Biochemist: The target is UbiX, a flavin prenyltransferase from Pseudomonadota, and the binder is a 63-residue minibinder.

Target sequence: MEPKKIIIAITGASGYQYGVIALKLLKQHNIETHLILSKTSELTRSMETDYTLDEVKALATHVNHVNNLASCLSSGSYRPSGMLIAPCSMKTLAEIANGIADNLISRTADVMLKERKPLILLARETPLSLIHIENMKKVTLAGGIIMPPVPSLYIKPQSIDELLEYTVIRALDLMGINLDSNKRWKGNDSSK

Starting binder: SYWGLVEAARTPEQRAELLVLYARLEELRDRYGETPDGDGEMNRYYFDEAKATYQQMLAVLRR

A model of the two together, with the target as the first chain:
């Protein structure tokens, strides 16, 4: 069985921590990751979190610049297991929905769709306009999965991190990355 | 978008202040996204101004 390879993109929507939690979980399970950061995600990181850029990059196996269209991620010869965009901005959603692949995030997403590989978007915006909804429909019809990161309060989370981790674990499950079920709530283990 | 900060206003006066700050924040985020990586001085300016504008919005809400 070939090792799993997951592409993680972080865009400028609220919820930078979703991407960081995905990187941490995948690193803990020795899964190779390729990180792509949008330019505006740097603002979201600074506004919403205390993470430094270096701390985030250190969580990934490989880091690819969003403007580097020569990256192996932009070609069909690289064989990732899937791509998670966490969070996904409405700008990135619109680009993917309309085939605008002029940066590495939207280009890689386009490759996932045409190769029939899992593509999951934690599309974060509220309220939604009709245009946002139509773009979500287009991506769904193209084979992508729109998974808005709505709070799953029924798990009775003991922290914000536990709530976010649950969402990320569900997204990874949709990709076929099934972390140990005994550990799906590991944000609240004694080691944290 | 950070429009939810405007919707968190408790008074019409707070909402009016937040509308101005929201418009500024969205412009600064757009300018930052459009600035080439090599223009370090403008990148720092837009980044710092966007963060300051966001903090002003939080301060309005805390009144």
């Amino acid at each position: 069985m070939e090792p799993k390879k997951i592409i993680i993109a972080i865009t400028g929507a609220s919820g930078y921590q979703y991407g960081v939690i995905a990187l941490k979980l995948l690193k803990q399970h020795n899964i190779e990751t390729h990180l792509i950061l949008s330019k505006t995600s740097e603002l979201t990181r600074s506004m919403e979190t205390d993470y430094t850029l270096d701390e985030v990059k250190a969580l990934a196996t490989h880091v690819n610049h969003v403007n580097n269209l020569a990256s192996c991620l932009s070609s069909g010869s690289y064989r990732p297991s899937g791509m998670l965009i966490a969070p996904c901005s409405m700008k990135t959603l619109a680009e993917i929905a309309n085939g605008i692949a002029d940066n590495l995030i939207s280009r890689t997403a386009d490759v996932m769709l045409k190769e029939r590989k899992p593509l999951i978007l934690l599309a974060r915006e509220t309220p939604l306009s009709l245009i946002h909804i139509e773009n979500m429909k287009k991506v769904t019809l193209a084979g992508g999965i729109i998974m808005p990161p709505v709070p799953s309060l029924y798990i009775k989370p003991q922290s914000i991190d536990e709530l976010l981790e649950y969402t990320v674990i569900r997204a990874l499950d949709l990709m076929g990355i099934n972390l140990d079920s005994n550990k799906r709530w590991k944000g609240n283990d004694s080691s944290k | 978008s950070y429009w939810g900060l405007v919707e968190a206003a408790r008074t019409p006066e707070q909402r009016a202040e937040l509308l101005v700050l929201y418009a500024r924040l969205e412009e600064l985020r757009d300018r930052y996204g459009e600035t080439p990586d090599g223009d370090g001085e403008m990148n720092r300016y837009y980044f710092d101004e966007a963060k300051a504008t966001y903090q002003q919005m939080l301060a309005v809400l805390r009144r």

What is the site like?

Structural biologist: It centers on a target helix running from Lys39 to Glu48, where Leu43 and Met47 offer nonpolar surface among polar and charged neighbors. Nearby target loops contribute Gly12, His65 to Asn67, and Glu125. Every structure and binding outcome here is computed, with no measured affinity behind it.

Biochemist: What does D37E do to the starting design, our first template?

Structural biologist: The binder's loop residue Asp37 forms a salt bridge with target Lys39 and a hydrogen bond with His65. The candidate is predicted to bind about as tightly, so the template stays. Glu37 keeps only the His65 bond, which suggests the salt bridge is dispensable.

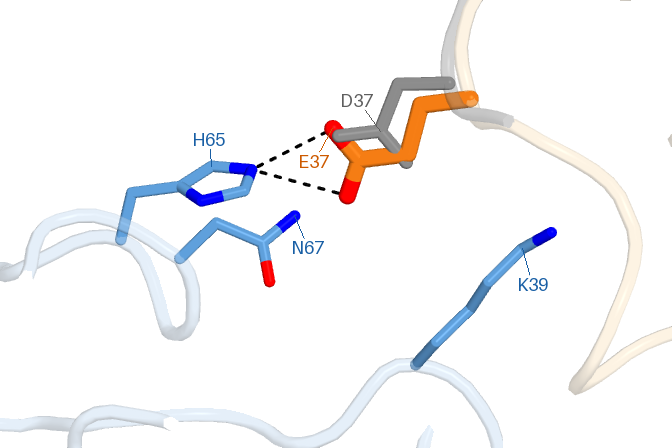
D37E beside target Lys39, His65 and Asn67, with the old side chain gray, the new one orange and target residues blue. Only one of the repeated predictions is pictured each time, with dashes for its possible hydrogen bonds; the description keeps to bonds found in a majority of the models.

Biochemist: How about S1Y with Y32M?

Structural biologist: Binder Ser1 hydrogen-bonds to target Glu125. Tyr32, in the binder's second helix, lies against target Lys39, Thr40, Glu42 and Leu43, and its backbone bonds to Lys39. Predicted binding is far weaker, with no reliable placement of the binder. Methionine may be a poor substitute for that broad ring, but either substitution could be responsible.

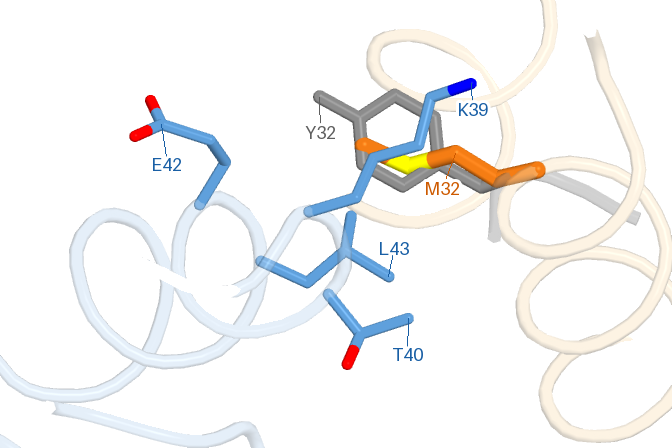
Y32M beside target Lys39, Thr40, Glu42 and Leu43.

Biochemist: And Y2V with A50R?

Structural biologist: Binder Tyr2 rests on target Met47 and hydrogen-bonds to Glu48, while Ala50, in the binder's third helix, sits against target Leu43. This candidate is predicted to bind much more weakly, and its position is uncertain. Valine lacks tyrosine's reach and hydroxyl, and arginine brings bulk and charge to a nonpolar contact. Both could matter.

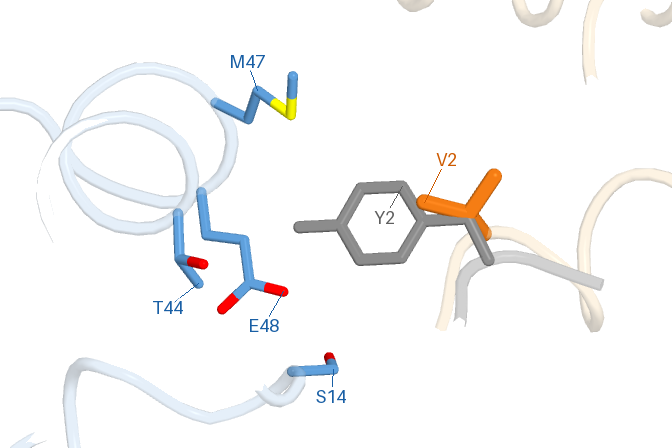
Y2V, laid onto the template's pose, near target Thr44, Met47 and Glu48.

Biochemist: What happens with D37Y and G40D?

Structural biologist: Binder Asp37 has its links to target Lys39 and His65, and Gly40, in the third helix, makes no lasting target contact. The pair is predicted to bind more tightly and becomes the template. Tyr37 spreads across target Lys39, His65, Val66 and Asn67, while Asp40 stays off the target. The ring's wider coverage is a plausible cause, though the substitutions came together.

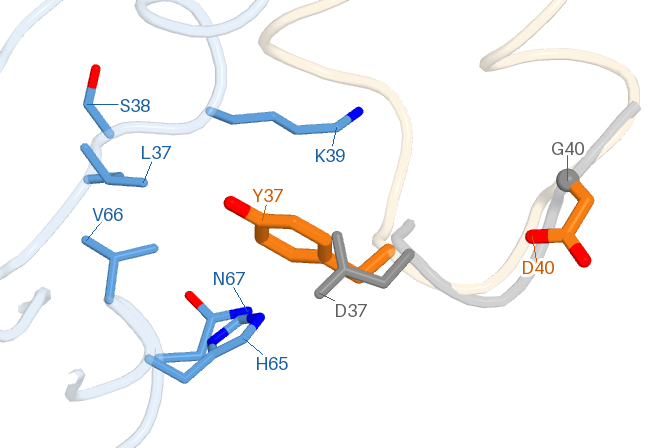
D37Y and G40D, with target Lys39, His65, Val66 and Asn67.

Biochemist: What about A50S?

Structural biologist: The methyl of binder Ala50 meets target Leu43. With serine, the design is predicted to bind far more weakly, and no dependable arrangement emerges. A hydroxyl may be hard to accommodate beside leucine, and serine also favors a helix less than alanine does.

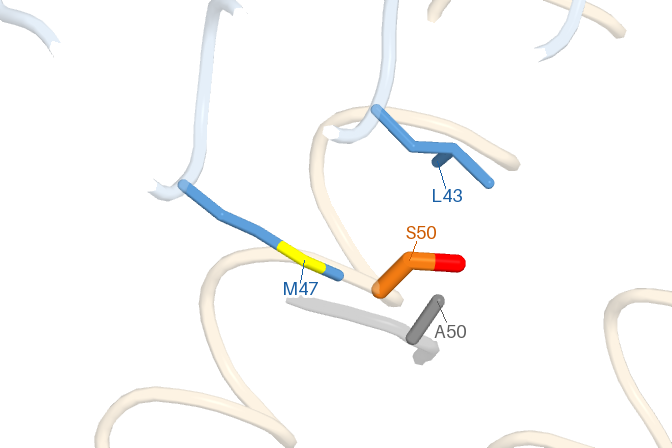
A50S near target Leu43 and Met47.

Biochemist: And Y32R together with F47V?

Structural biologist: Binder Tyr32 covers target Lys39, Thr40 and Leu43, and Phe47, in the third helix, leans on target Glu42, Leu43 and Ser46. Much weaker binding is predicted, without a trustworthy model of the complex. Arginine could be repelled by target Lys39 and valine could be too short, but their effects cannot be separated.

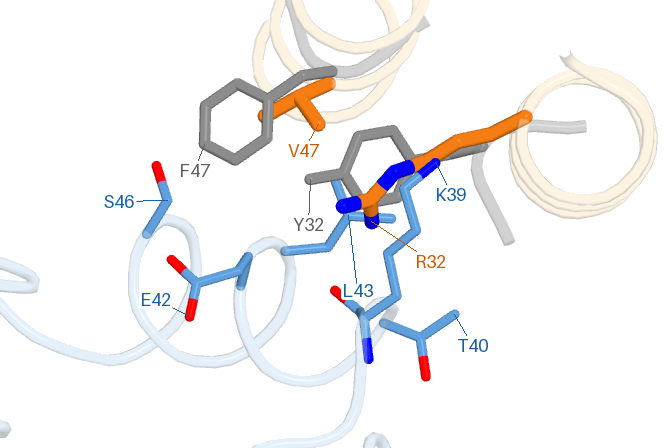
Y32R and F47V, laid onto the template's pose, with target Lys39, Thr40, Glu42, Leu43 and Ser46.

Biochemist: How does A50I with K51S fare?

Structural biologist: Binder Ala50 touches target Leu43, and neighboring Lys51 lies along target Ser46 and hydrogen-bonds to it. The candidate is predicted to bind more weakly. Ile50 still meets Leu43, but Ser51 hardly reaches Ser46. Binder Tyr2 gains contact with target Thr44, and Tyr37 a bond to the target's Lys39 backbone. Apparently these do not offset the shortened residue 51, crowding at 50, or both.

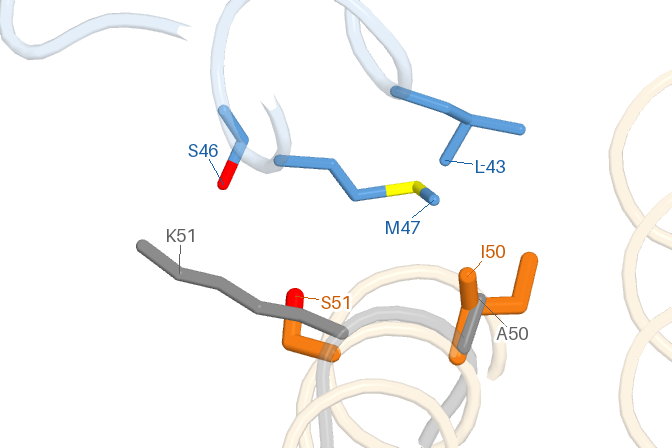
A50I and K51S facing target Leu43, Ser46 and Met47.

Biochemist: What does P36D do?

Structural biologist: Pro36, in a binder loop, only grazes target Lys39. Predicted binding is essentially unchanged, and the template keeps proline. Asp36 is just as peripheral, so its charge seems poorly placed to pair with that lysine.

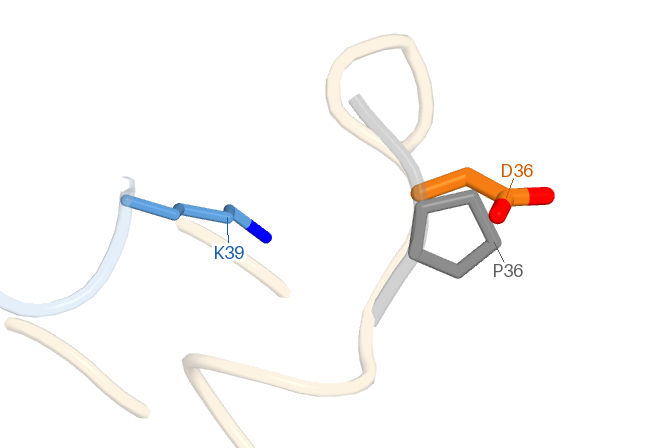
P36D near target Lys39.

Biochemist: And Y37Q?

Structural biologist: Binder Tyr37 lies over target Lys39, His65, Val66 and Asn67. The glutamine version is predicted to bind more weakly. Gln37 hydrogen-bonds to Asn67 but gives up the packing. Since nothing else changes in the sequence, this supports the value of the ring's broad contact.

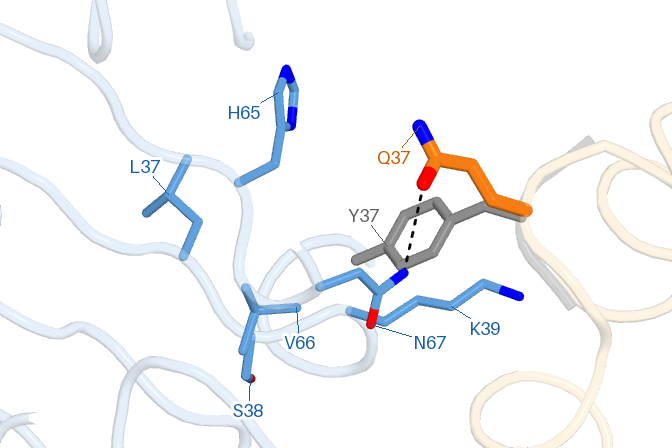
Y37Q beside target Lys39, His65, Val66 and Asn67.

Biochemist: What about F47K?

Structural biologist: Binder Phe47 sits against target Glu42, Leu43 and Ser46. With lysine, the design is predicted to bind more tightly, making it the new template. Lys47 preserves that packing and adds a salt bridge to Glu42, which probably outweighs the nearby positive charge of target Arg45. Binder Ala50 also eases off Leu43, and Lys51 now bonds to the backbone of target Ser46.

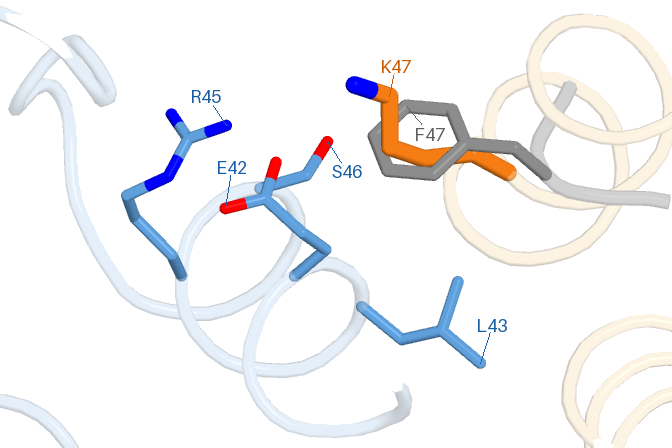
F47K among target Glu42, Leu43, Arg45 and Ser46.

Biochemist: How about K47Y with A50V?

Structural biologist: Binder Lys47 has that packing and salt bridge, while Ala50 now just brushes target Leu43 and Met47. The prediction is weaker binding. Val50 packs against both, but Tyr47 holds only target Ser46, by contact and a hydrogen bond, and binder Lys51 loses its grip on that serine. The lost charge pair may contribute, as may the extra bulk at 50.

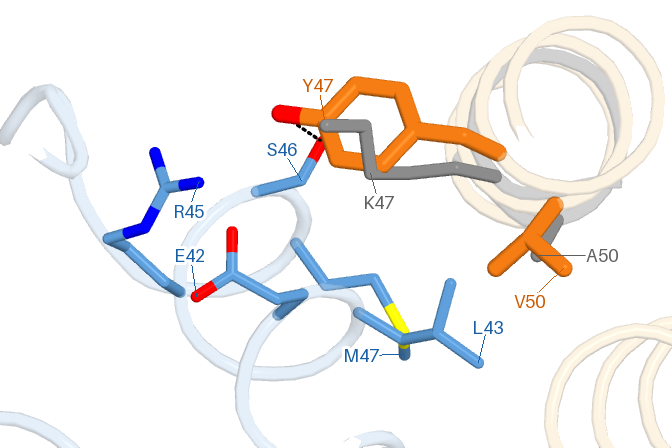
K47Y and A50V, with target Glu42, Leu43, Ser46 and Met47.

Biochemist: And Y2F?

Structural biologist: Binder Tyr2 contacts target Met47 and hydrogen-bonds to Glu48. Without its hydroxyl, the binder is predicted to bind more weakly. Phe2 packs against target Thr44 and Met47, so the missing bond to Glu48 is the likely cost.

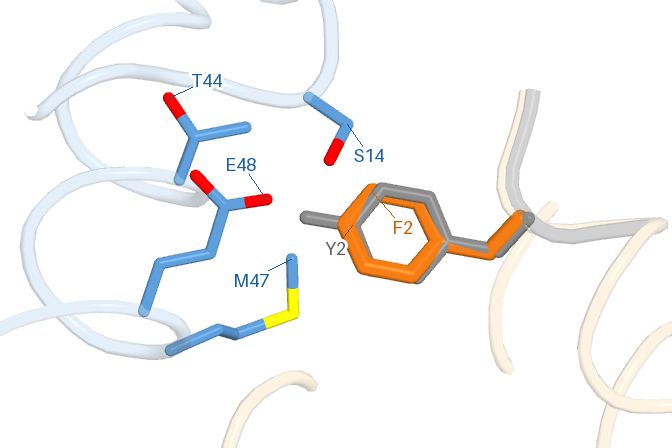
Y2F near target Thr44, Met47 and Glu48.

Biochemist: What comes of E26M with Y37E?

Structural biologist: Glu26, in the binder's second helix, has no persistent target partner, and Tyr37 covers target Lys39 and His65 to Asn67. This candidate is predicted to bind more weakly. Met26 also stays off the target, and Glu37 offers only a hydrogen bond to His65. Lost ring packing would fit the glutamine result, although an effect of Met26 is not excluded.

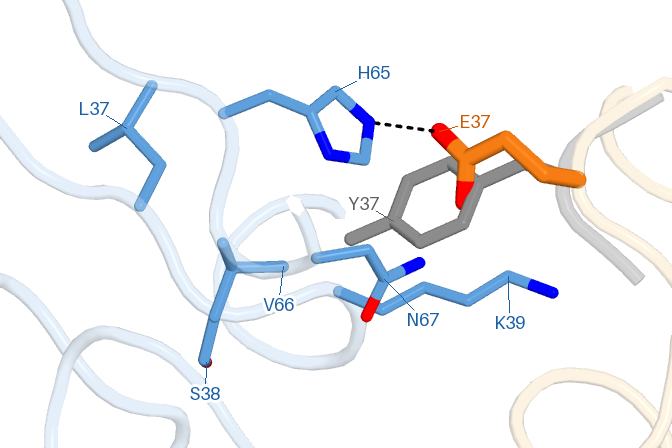
Y37E beside target Lys39, His65, Val66 and Asn67.

Biochemist: And Y2I with Y37D?

Structural biologist: Binder Tyr2 engages target Met47 and Glu48, and Tyr37 the patch around target His65. Binding is predicted to be far weaker. Ile2 has no stable target contact, and binder Tyr32 slips off target Thr40. Asp37 forms a salt bridge with target Lys39 and hydrogen bonds with His65 and Asn67, yet these seem unable to make up for removing both tyrosines.

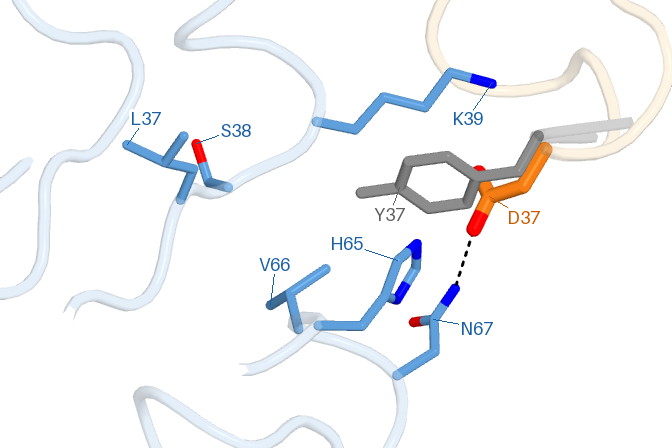
Y37D beside target Lys39, His65, Val66 and Asn67.

Biochemist: What about R29W with G33A?

Structural biologist: Both are in the binder's second helix. Arg29 hydrogen-bonds to the backbone of target Gly12 and touches Leu43, while Gly33 skims target Lys39 and Thr40. The candidate is predicted to bind more tightly and takes over as template. Trp29 gives up the hydrogen bond but lies against target Gly12, Thr40, Leu43, Thr44 and Met47, and Ala33 remains marginal. The indole may suit this largely nonpolar surface, and alanine may steady the helix. Neither is isolated.

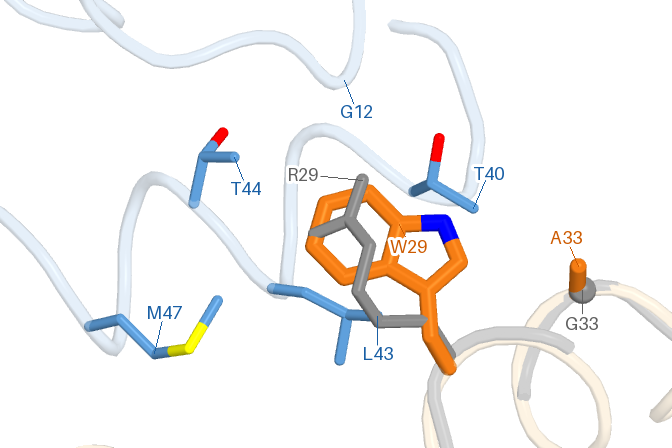
R29W and G33A, with target Gly12, Thr40, Leu43, Thr44 and Met47.

Biochemist: How does Y32W fare?

Structural biologist: Binder Tyr32 packs against target Lys39, Thr40, Glu42 and Leu43, with its backbone bonded to Lys39. Tryptophan here is predicted to bind more weakly. Trp32 keeps all of that and adds a bond to the Lys39 backbone, while binder Tyr37 loses the one it has to that backbone in the template. That exchange does not clearly explain the result.

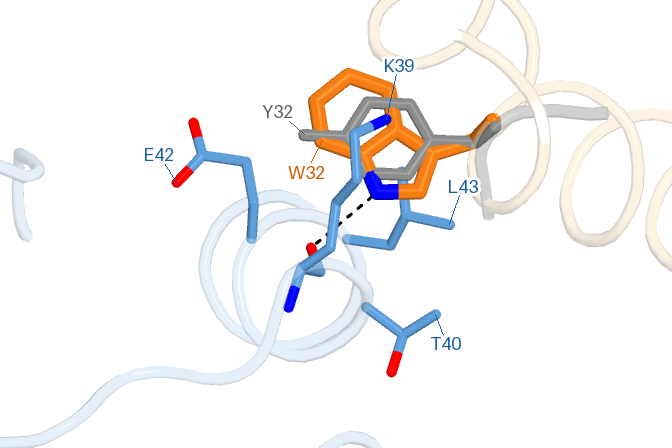
Y32W beside target Lys39, Thr40, Glu42 and Leu43.

Biochemist: And P36S with N43D?

Structural biologist: Binder Pro36 lightly touches target Lys39, and Asn43, in the binder's third helix, hydrogen-bonds to it. Together the substitutions give weaker predicted binding. Asp43 forms a salt bridge with Lys39, but Ser36 loses contact, and binder Tyr37 loses both its packing on target Val66 and its bond to the Lys39 backbone. Either substitution might disturb the loop carrying Tyr37.

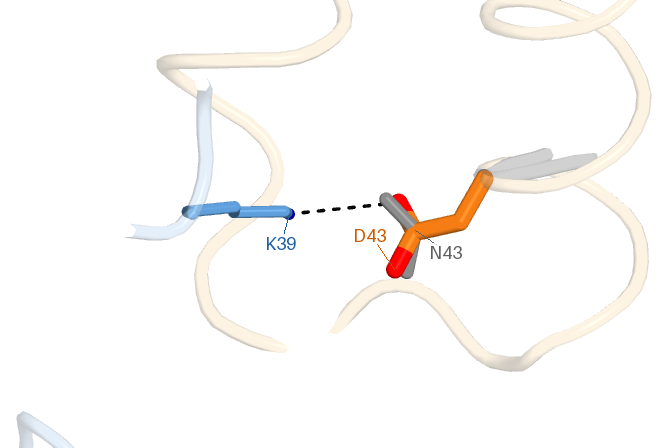
N43D beside target Lys39.

Biochemist: Which design comes out best overall?

Structural biologist: The one carrying R29W, G33A, D37Y, G40D and F47K. It is predicted to bind far more tightly than the starting design, with a confidently modelled interface.

Final binder: SYWGLVEAARTPEQRAELLVLYARLEELWDRYAETPYGDDEMNRYYKDEAKATYQQMLAVLRR

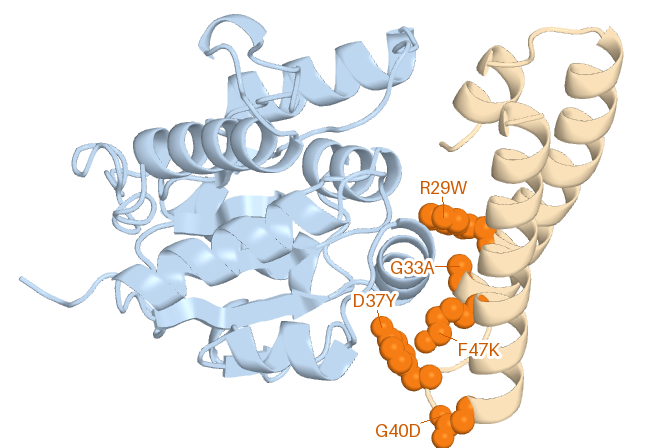
The final complex, with the target pale blue, the binder pale orange and side chains that differ from the start as orange spheres.

Biochemist: So what does this target want from a binder?

Structural biologist: The predictions favor aromatic coverage of the target helix and adjoining loops. That means binder Trp29, alongside Ala33, over target Leu43 and Met47, binder Tyr32 along target Lys39 to Leu43, and binder Tyr37 against target His65 to Asn67. Binder Tyr2 does best with both its ring and its hydroxyl, reaching target Met47 and Glu48.

They also favor long binder lysines at 47 and 51, meeting target Glu42 and Ser46, and a small nonpolar alanine at 50. In the model, binder Ser1 bonds to target Glu125, binder Thr35 and Asn43 hold target Lys39, and binder Tyr54 rests on target Met47, though none of these is varied alone.

They argue against serine at binder position 50, tryptophan at 32, and trading the tyrosines at 2 or 37 for smaller residues. Adding acids around target Lys39 brings no predicted gain by itself, and keeping the packing there appears to matter more than forming a salt bridge.